# Mutating an antibody Fv against a bacterial YqeY-like protein

The target is a bacterial YqeY-like protein: MAENTAQYGWDGSMGISLYDKIRQDMKAAMRKKDTAVRDTMRLIMGAFPEITVPITLESGKKSTRAKTPEEITDEDIHNIIRKFVKSEKTVLEIKKETSSDYLELLESYLPKMATTEQIEAWIKSNVDFSAIKSPMQAMGAVMKHFGKLADGNQVKDVLQGMTVEK

The starting Fv, numbered sequentially along each chain: VH: QVQLQESGPGLVKPSQTLSLTCSFSGFSVSTKYYIAGWIRQPSGKGLEWLAHIDSKNDKFYNPSLKSRLTISKDTSKNQVSLKITSVTAADTAVYFCARAEEFPLNFDSWGQGTLVTVSS VL: DIQMTQSTSSLSASVGDRVTITCRASQSIGGALNWYQQKPGKAVKLLIYWAKYLQSGVPSRFSGSGSGTDYTLTISSLQQEDFATYFCQQHNAYPLTFGQGTKLEIK

All structures and binding effects here are computed predictions, and experiments might show something different.

## Round 1: H:Y33Q

Scoring of H:Y33Q against the target places its predicted binding far below that of the starting design, our baseline. The prefixes H: and L: mark the antibody's heavy and light chains, and target residues have no prefix.

In CDR-H1, H:Y33 lies against Y19, D20, R23, P69 and E70 and forms a hydrogen bond with D20. Glutamine can also form hydrogen bonds, but it lacks the broad ring that probably lets tyrosine meet these neighbours together. The mutant cannot be placed reliably on the target, so this inference rests on the old contacts alone. Tyrosine stays.

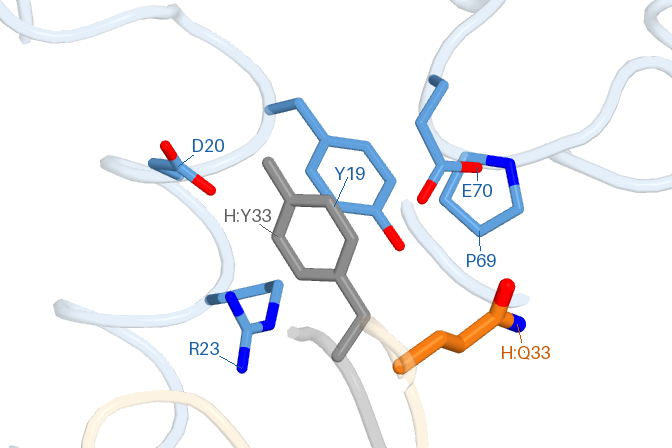
H:Y33Q beside Y19, D20, R23, P69 and E70, with the old side chain in gray, the new one in orange and target residues in blue. Only one of the repeated predictions is pictured each time, with dashes for its possible hydrogen bonds; some don't hold up in repeat predictions, and the text doesn't count them.

## Round 2: L:N92S

Compared with the baseline, L:N92S is predicted to bind about equally well. The CDR-L3 asparagine rests on R42 and forms a hydrogen bond with it, whereas the shorter serine only grazes M30, R38 and R42. Elsewhere, H:K56 comes near the similarly charged R23. The asparagine's hydrogen bond seems to add little, perhaps because water can replace it. The mutation is not kept.

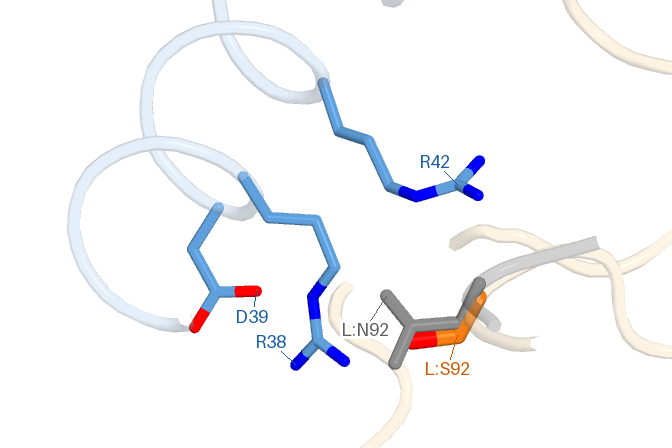
L:N92S with target residues R38, D39 and R42.

## Round 3: L:G30I

The predicted effect of L:G30I on binding is favorable. Glycine at this CDR-L1 position hardly reaches R42, while isoleucine packs against both D39 and R42. Charged residues have nonpolar carbons behind their tips, and covering these is a plausible source of the gain. L:G30I joins the baseline.

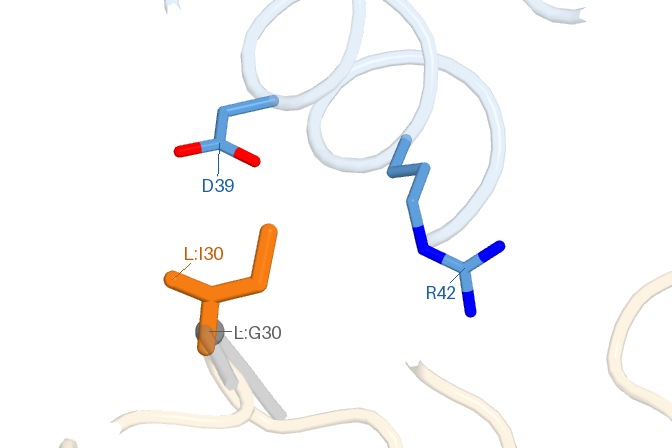
L:G30I with target residues D39 and R42.

## Round 4: H:Y33T

For H:Y33T, the calculation gives weaker binding to the target. Threonine retains a hydroxyl but holds it close to the backbone. The D20 hydrogen bond and the ring's broad packing disappear, leaving only a faint contact with R23.

New contacts form on the light chain, where L:I30 meets L43, L:H91 meets R42 and L:N92 hydrogen-bonds to D39, but they apparently cannot make up for the ring. The baseline is unchanged.

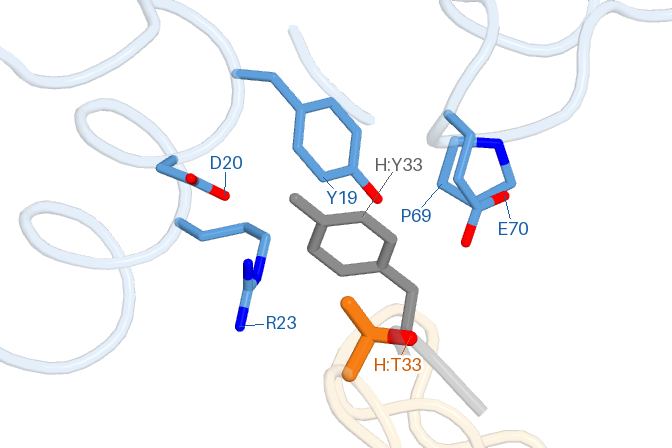
H:Y33T with target residues Y19, D20, R23, P69 and E70.

## Round 5: L:Y49F

Where L:Y49F is made, the binder's modelled affinity is roughly preserved. This framework residue sits against the target's P49 with or without its hydroxyl. Aromatic faces pair well with proline, so the ring probably supplies whatever this contact is worth. The baseline keeps tyrosine.

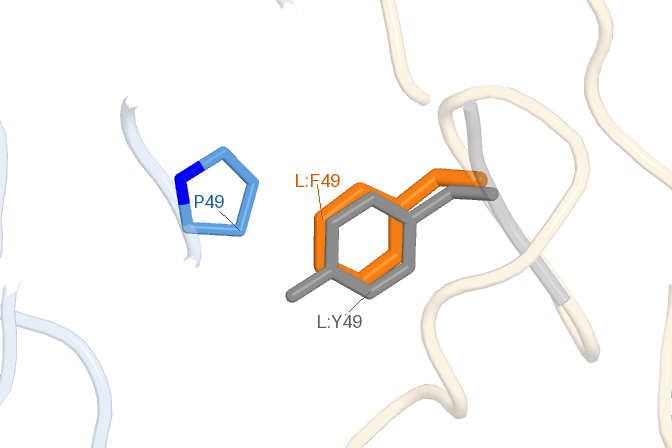
L:Y49F with target residue P49.

## Round 6: H:F103A

Scoring places H:F103A above the baseline in predicted binding. In CDR-H3, phenylalanine contacts M26 and M45. Alanine instead nestles against Y19, M45 and F48, and its backbone forms a hydrogen bond with R42. L:I30 also gains contact with L43.

A hydrophobic patch does not always favor a larger side chain. Here the ring may hold the loop away from a position that a methyl group allows it to adopt. H:F103A is carried forward alongside L:G30I.

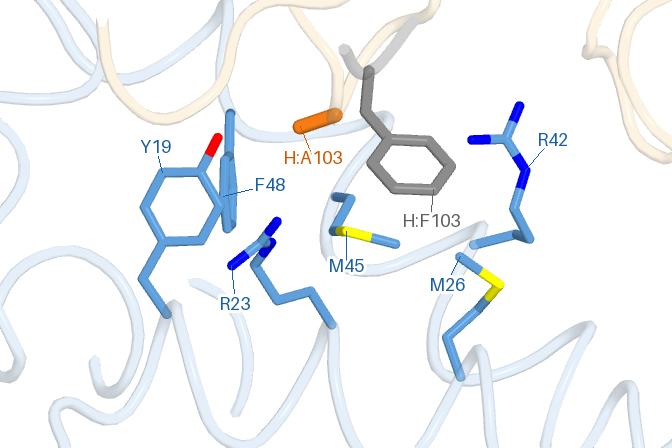
H:F103A with target residues Y19, R23, M26, R42, M45 and F48.

## Round 7: L:W50L

Against the baseline, L:W50L is predicted to be far weaker. The CDR-L2 tryptophan covers R42 and G46. A flat indole suits such a site, since it can lie along an arginine and over the helix surface that a glycine leaves open. Leucine touches G46 and P49 but gives up R42.

Other contacts shift too. H:D58 gains packing with K27, and H:E102 trades its K27 salt bridge for contacts with R42 and M45. Packing is lost between H:Y33 and D20 and between L:I30 and D39, so the cost may be spread across the interface. Tryptophan is retained.

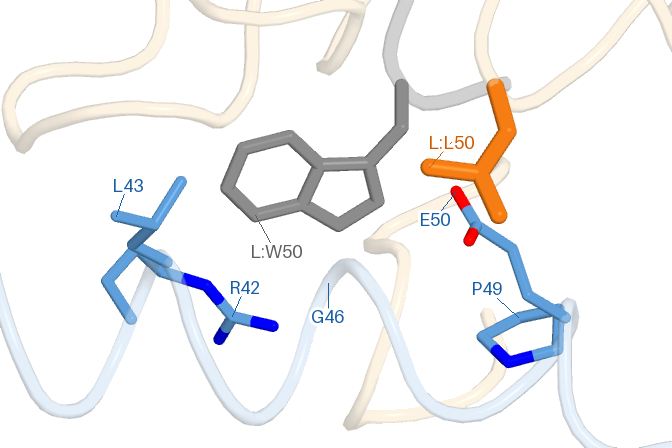
L:W50L with target residues R42, L43, G46, P49 and E50.

## Round 8: H:K32H

The modelled effect of H:K32H on binding is about neutral. Lysine in CDR-H1 forms a salt bridge with D20, while histidine merely brushes E70. H:Y33 also loses its packing with R23, and H:E102 its salt bridge with K27. The contacts alone do not explain why these losses cost so little, although exposed ion pairs often gain little over being solvated. Lysine remains in the baseline.

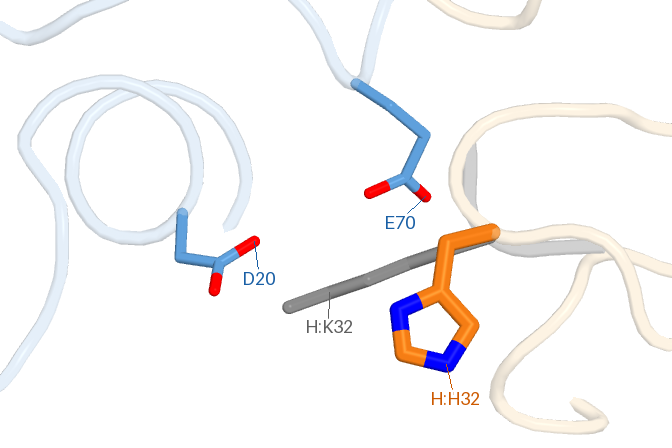
H:K32H with target residues D20 and E70.

## Round 9: L:W50I

The computed result for L:W50I is much weaker binding. Like leucine, isoleucine keeps G46 and loses R42, and this time L:Y49 also parts from P49. Moving H:K56 away from the like charge of R23 does not rescue it. Two aliphatic replacements now share a lost contact and a large penalty, suggesting that the site needs the indole's breadth or aromatic character. The mutation is set aside.

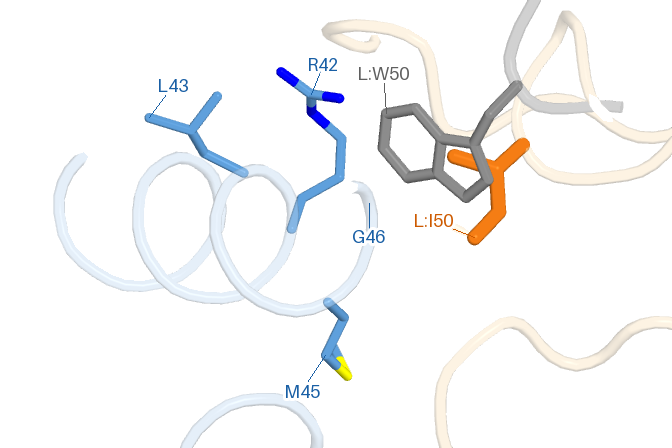
L:W50I with target residues R42, L43, M45 and G46.

## Round 10: H:Y34V

With H:Y34V in place, predicted affinity holds about steady. This CDR-H1 tyrosine leans on P69, and valine makes no lasting contact with the target. The ring thus appears far less important than that of its neighbour H:Y33. The salt bridge between H:E102 and K27 again disappears without evident cost. The baseline stays as it is.

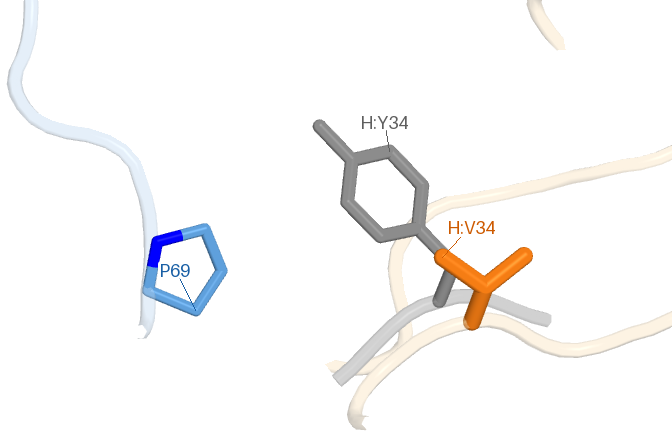
H:Y34V with target residue P69.

## Round 11: H:E102R

Scoring of H:E102R puts its expected binding far below the baseline. The CDR-H3 glutamate lies along R23 and forms salt bridges with R23 and K27. Arginine reverses the charge facing this basic pair and ends up against T68 instead.

The pose changes as well. H:A103 loses its R42 hydrogen bond and M45 contact, while H:P104 meets M26 and M45 and H:F60 meets R31. Repulsion probably drives this rearrangement. Since the K27 bridge seems dispensable in rounds 8 and 10, R23 may be the more important partner, though no variant isolates it. Glutamate stays.

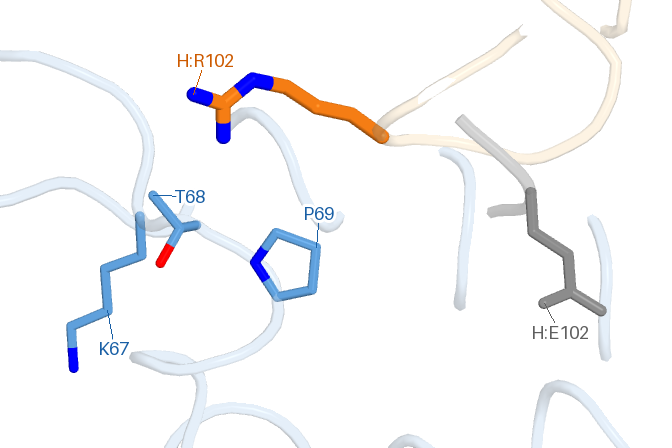
H:E102R, with the old binder laid onto the new pose, beside target residues K67, T68 and P69.

## Round 12: H:Y33E

Relative to the baseline, H:Y33E is modelled as a much weaker binder. Glutamate still reaches Y19 and P69, but it loses the D20 hydrogen bond and the packing with D20 and R23. It also brings a negative charge close to D20 and E70, which probably adds repulsion to the loss of the ring. New packing of H:F60 with R31 and of H:E102 with K27 does not compensate, and tyrosine is kept.

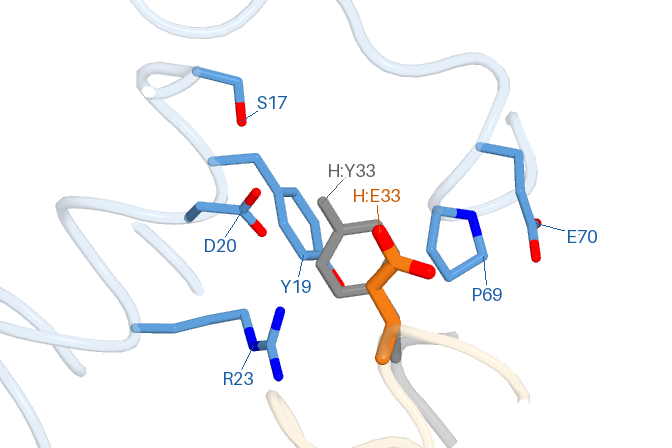
H:Y33E with target residues S17, Y19, D20, R23, P69 and E70.

## Round 13: L:I30D

The predicted effect of L:I30D on binding is strongly detrimental. In the current baseline, isoleucine rests against D39 and L43. Aspartate engages R42 through packing, a salt bridge and a backbone hydrogen bond, but it also sits near the negative D39, and L:H91 loses a hydrogen bond to R42.

A new salt bridge has to be judged with its surroundings. Here, repulsion and the lost interactions seem to outweigh it. The baseline keeps isoleucine.

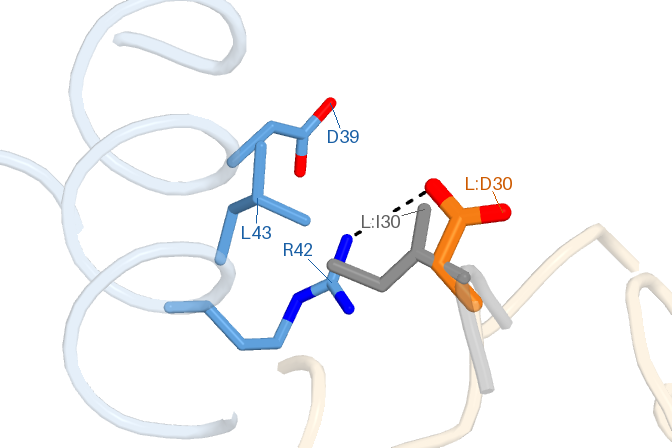
L:I30D with target residues D39, R42 and L43.

## Round 14: H:K32Y

For H:K32Y, computed binding is essentially unaltered. Tyrosine gives up the D20 salt bridge and only skims E70, while H:S55 gains a hydrogen bond to R23. That bond might offset a small loss, but histidine is tolerated without it, so the simpler inference is that the lysine's bridge contributes little. The mutation is not carried forward.

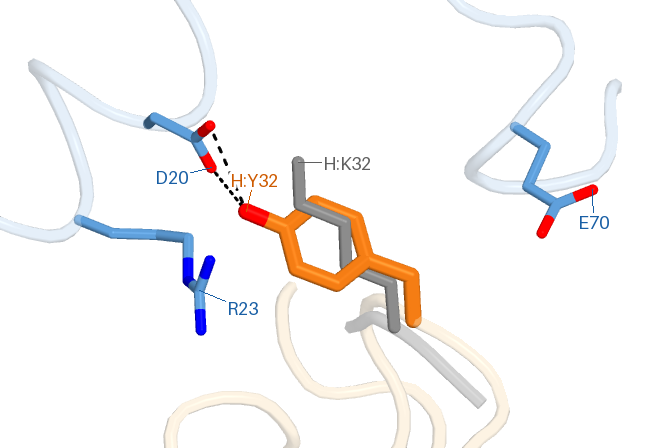
H:K32Y with target residues D20, R23 and E70.

## Round 15: L:I30G

Where L:I30G is made, the binder's expected affinity falls. Returning to glycine removes the packing against D39 and L43 and leaves no persistent contact at this position. The reversal agrees with round 3 and indicates that isoleucine still helps after the H:F103A mutation. It remains in the baseline.

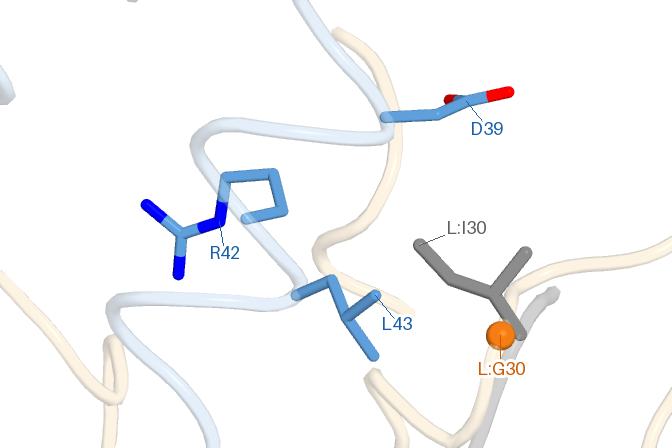
L:I30G with target residues D39, R42 and L43.

## Round 16: H:P104L

Scoring of H:P104L ranks its predicted binding above the baseline. Proline in CDR-H3 scarcely reaches P49, whereas the longer leucine settles against it. The added nonpolar contact is a likely reason, although releasing proline's constraint on the backbone could also help. H:P104L enters the baseline.

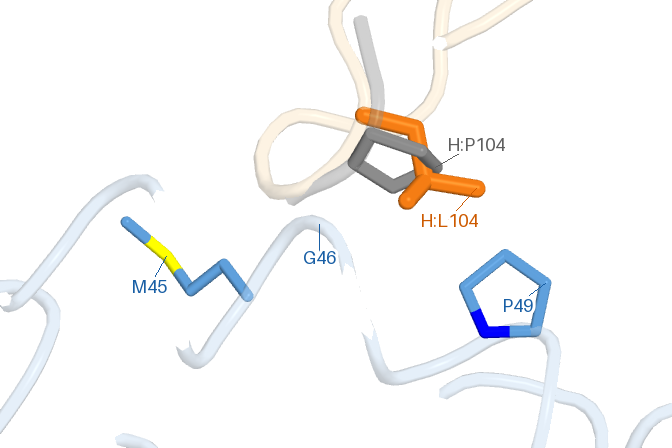
H:P104L with target residues M45, G46 and P49.

## The design with L:G30I, H:F103A and H:P104L

The best design of the series carries these three mutations: VH: QVQLQESGPGLVKPSQTLSLTCSFSGFSVSTKYYIAGWIRQPSGKGLEWLAHIDSKNDKFYNPSLKSRLTISKDTSKNQVSLKITSVTAADTAVYFCARAEEALLNFDSWGQGTLVTVSS VL: DIQMTQSTSSLSASVGDRVTITCRASQSIIGALNWYQQKPGKAVKLLIYWAKYLQSGVPSRFSGSGSGTDYTLTISSLQQEDFATYFCQQHNAYPLTFGQGTKLEIK

It is predicted to bind far more tightly than the starting Fv, and its interface, which lies mostly on target helices, is modelled with confidence.

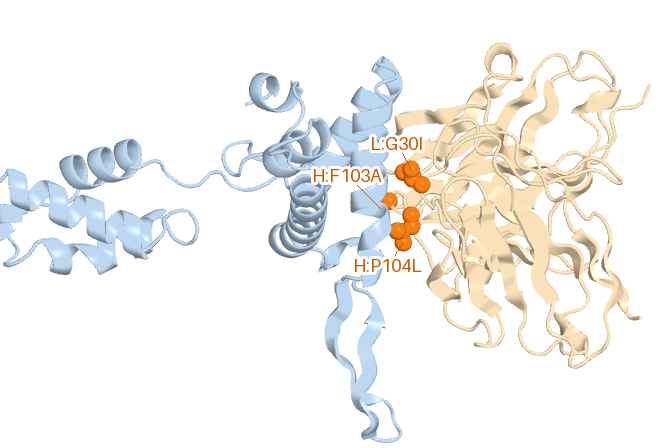
The whole final complex, with the target in pale blue, the binder in pale orange and the side chains from L:G30I, H:F103A and H:P104L as orange spheres.

## What this target wants from a binder

The predictions favor three anchors: tyrosine at H:33 to span Y19, D20, R23 and P69, tryptophan at L:50 to cover R42 and G46, and glutamate at H:102 to face R23 and K27. The evidence for the glutamate comes from a single charge reversal. H:D54 and H:D58 also pair with K27, but their contributions are untested.

Around these anchors, the predictions favor nonpolar side chains sized to the available space: isoleucine at L:30 against D39 and L43, leucine at H:104 against P49, and a small alanine at H:103 against Y19, M45 and F48. Positions H:32, H:34, L:49 and L:92 tolerate the substitutions tried, though only an aromatic replacement is tested at L:49.

The changes to avoid, by the same predictions, are replacing the rings at H:33 or L:50 with smaller nonaromatic side chains, restoring phenylalanine at H:103, and leaving L:30 without a side chain. They also disfavor an acid at H:33 or L:30, close to the target's own acids, and a positive charge at H:102, opposite R23 and K27.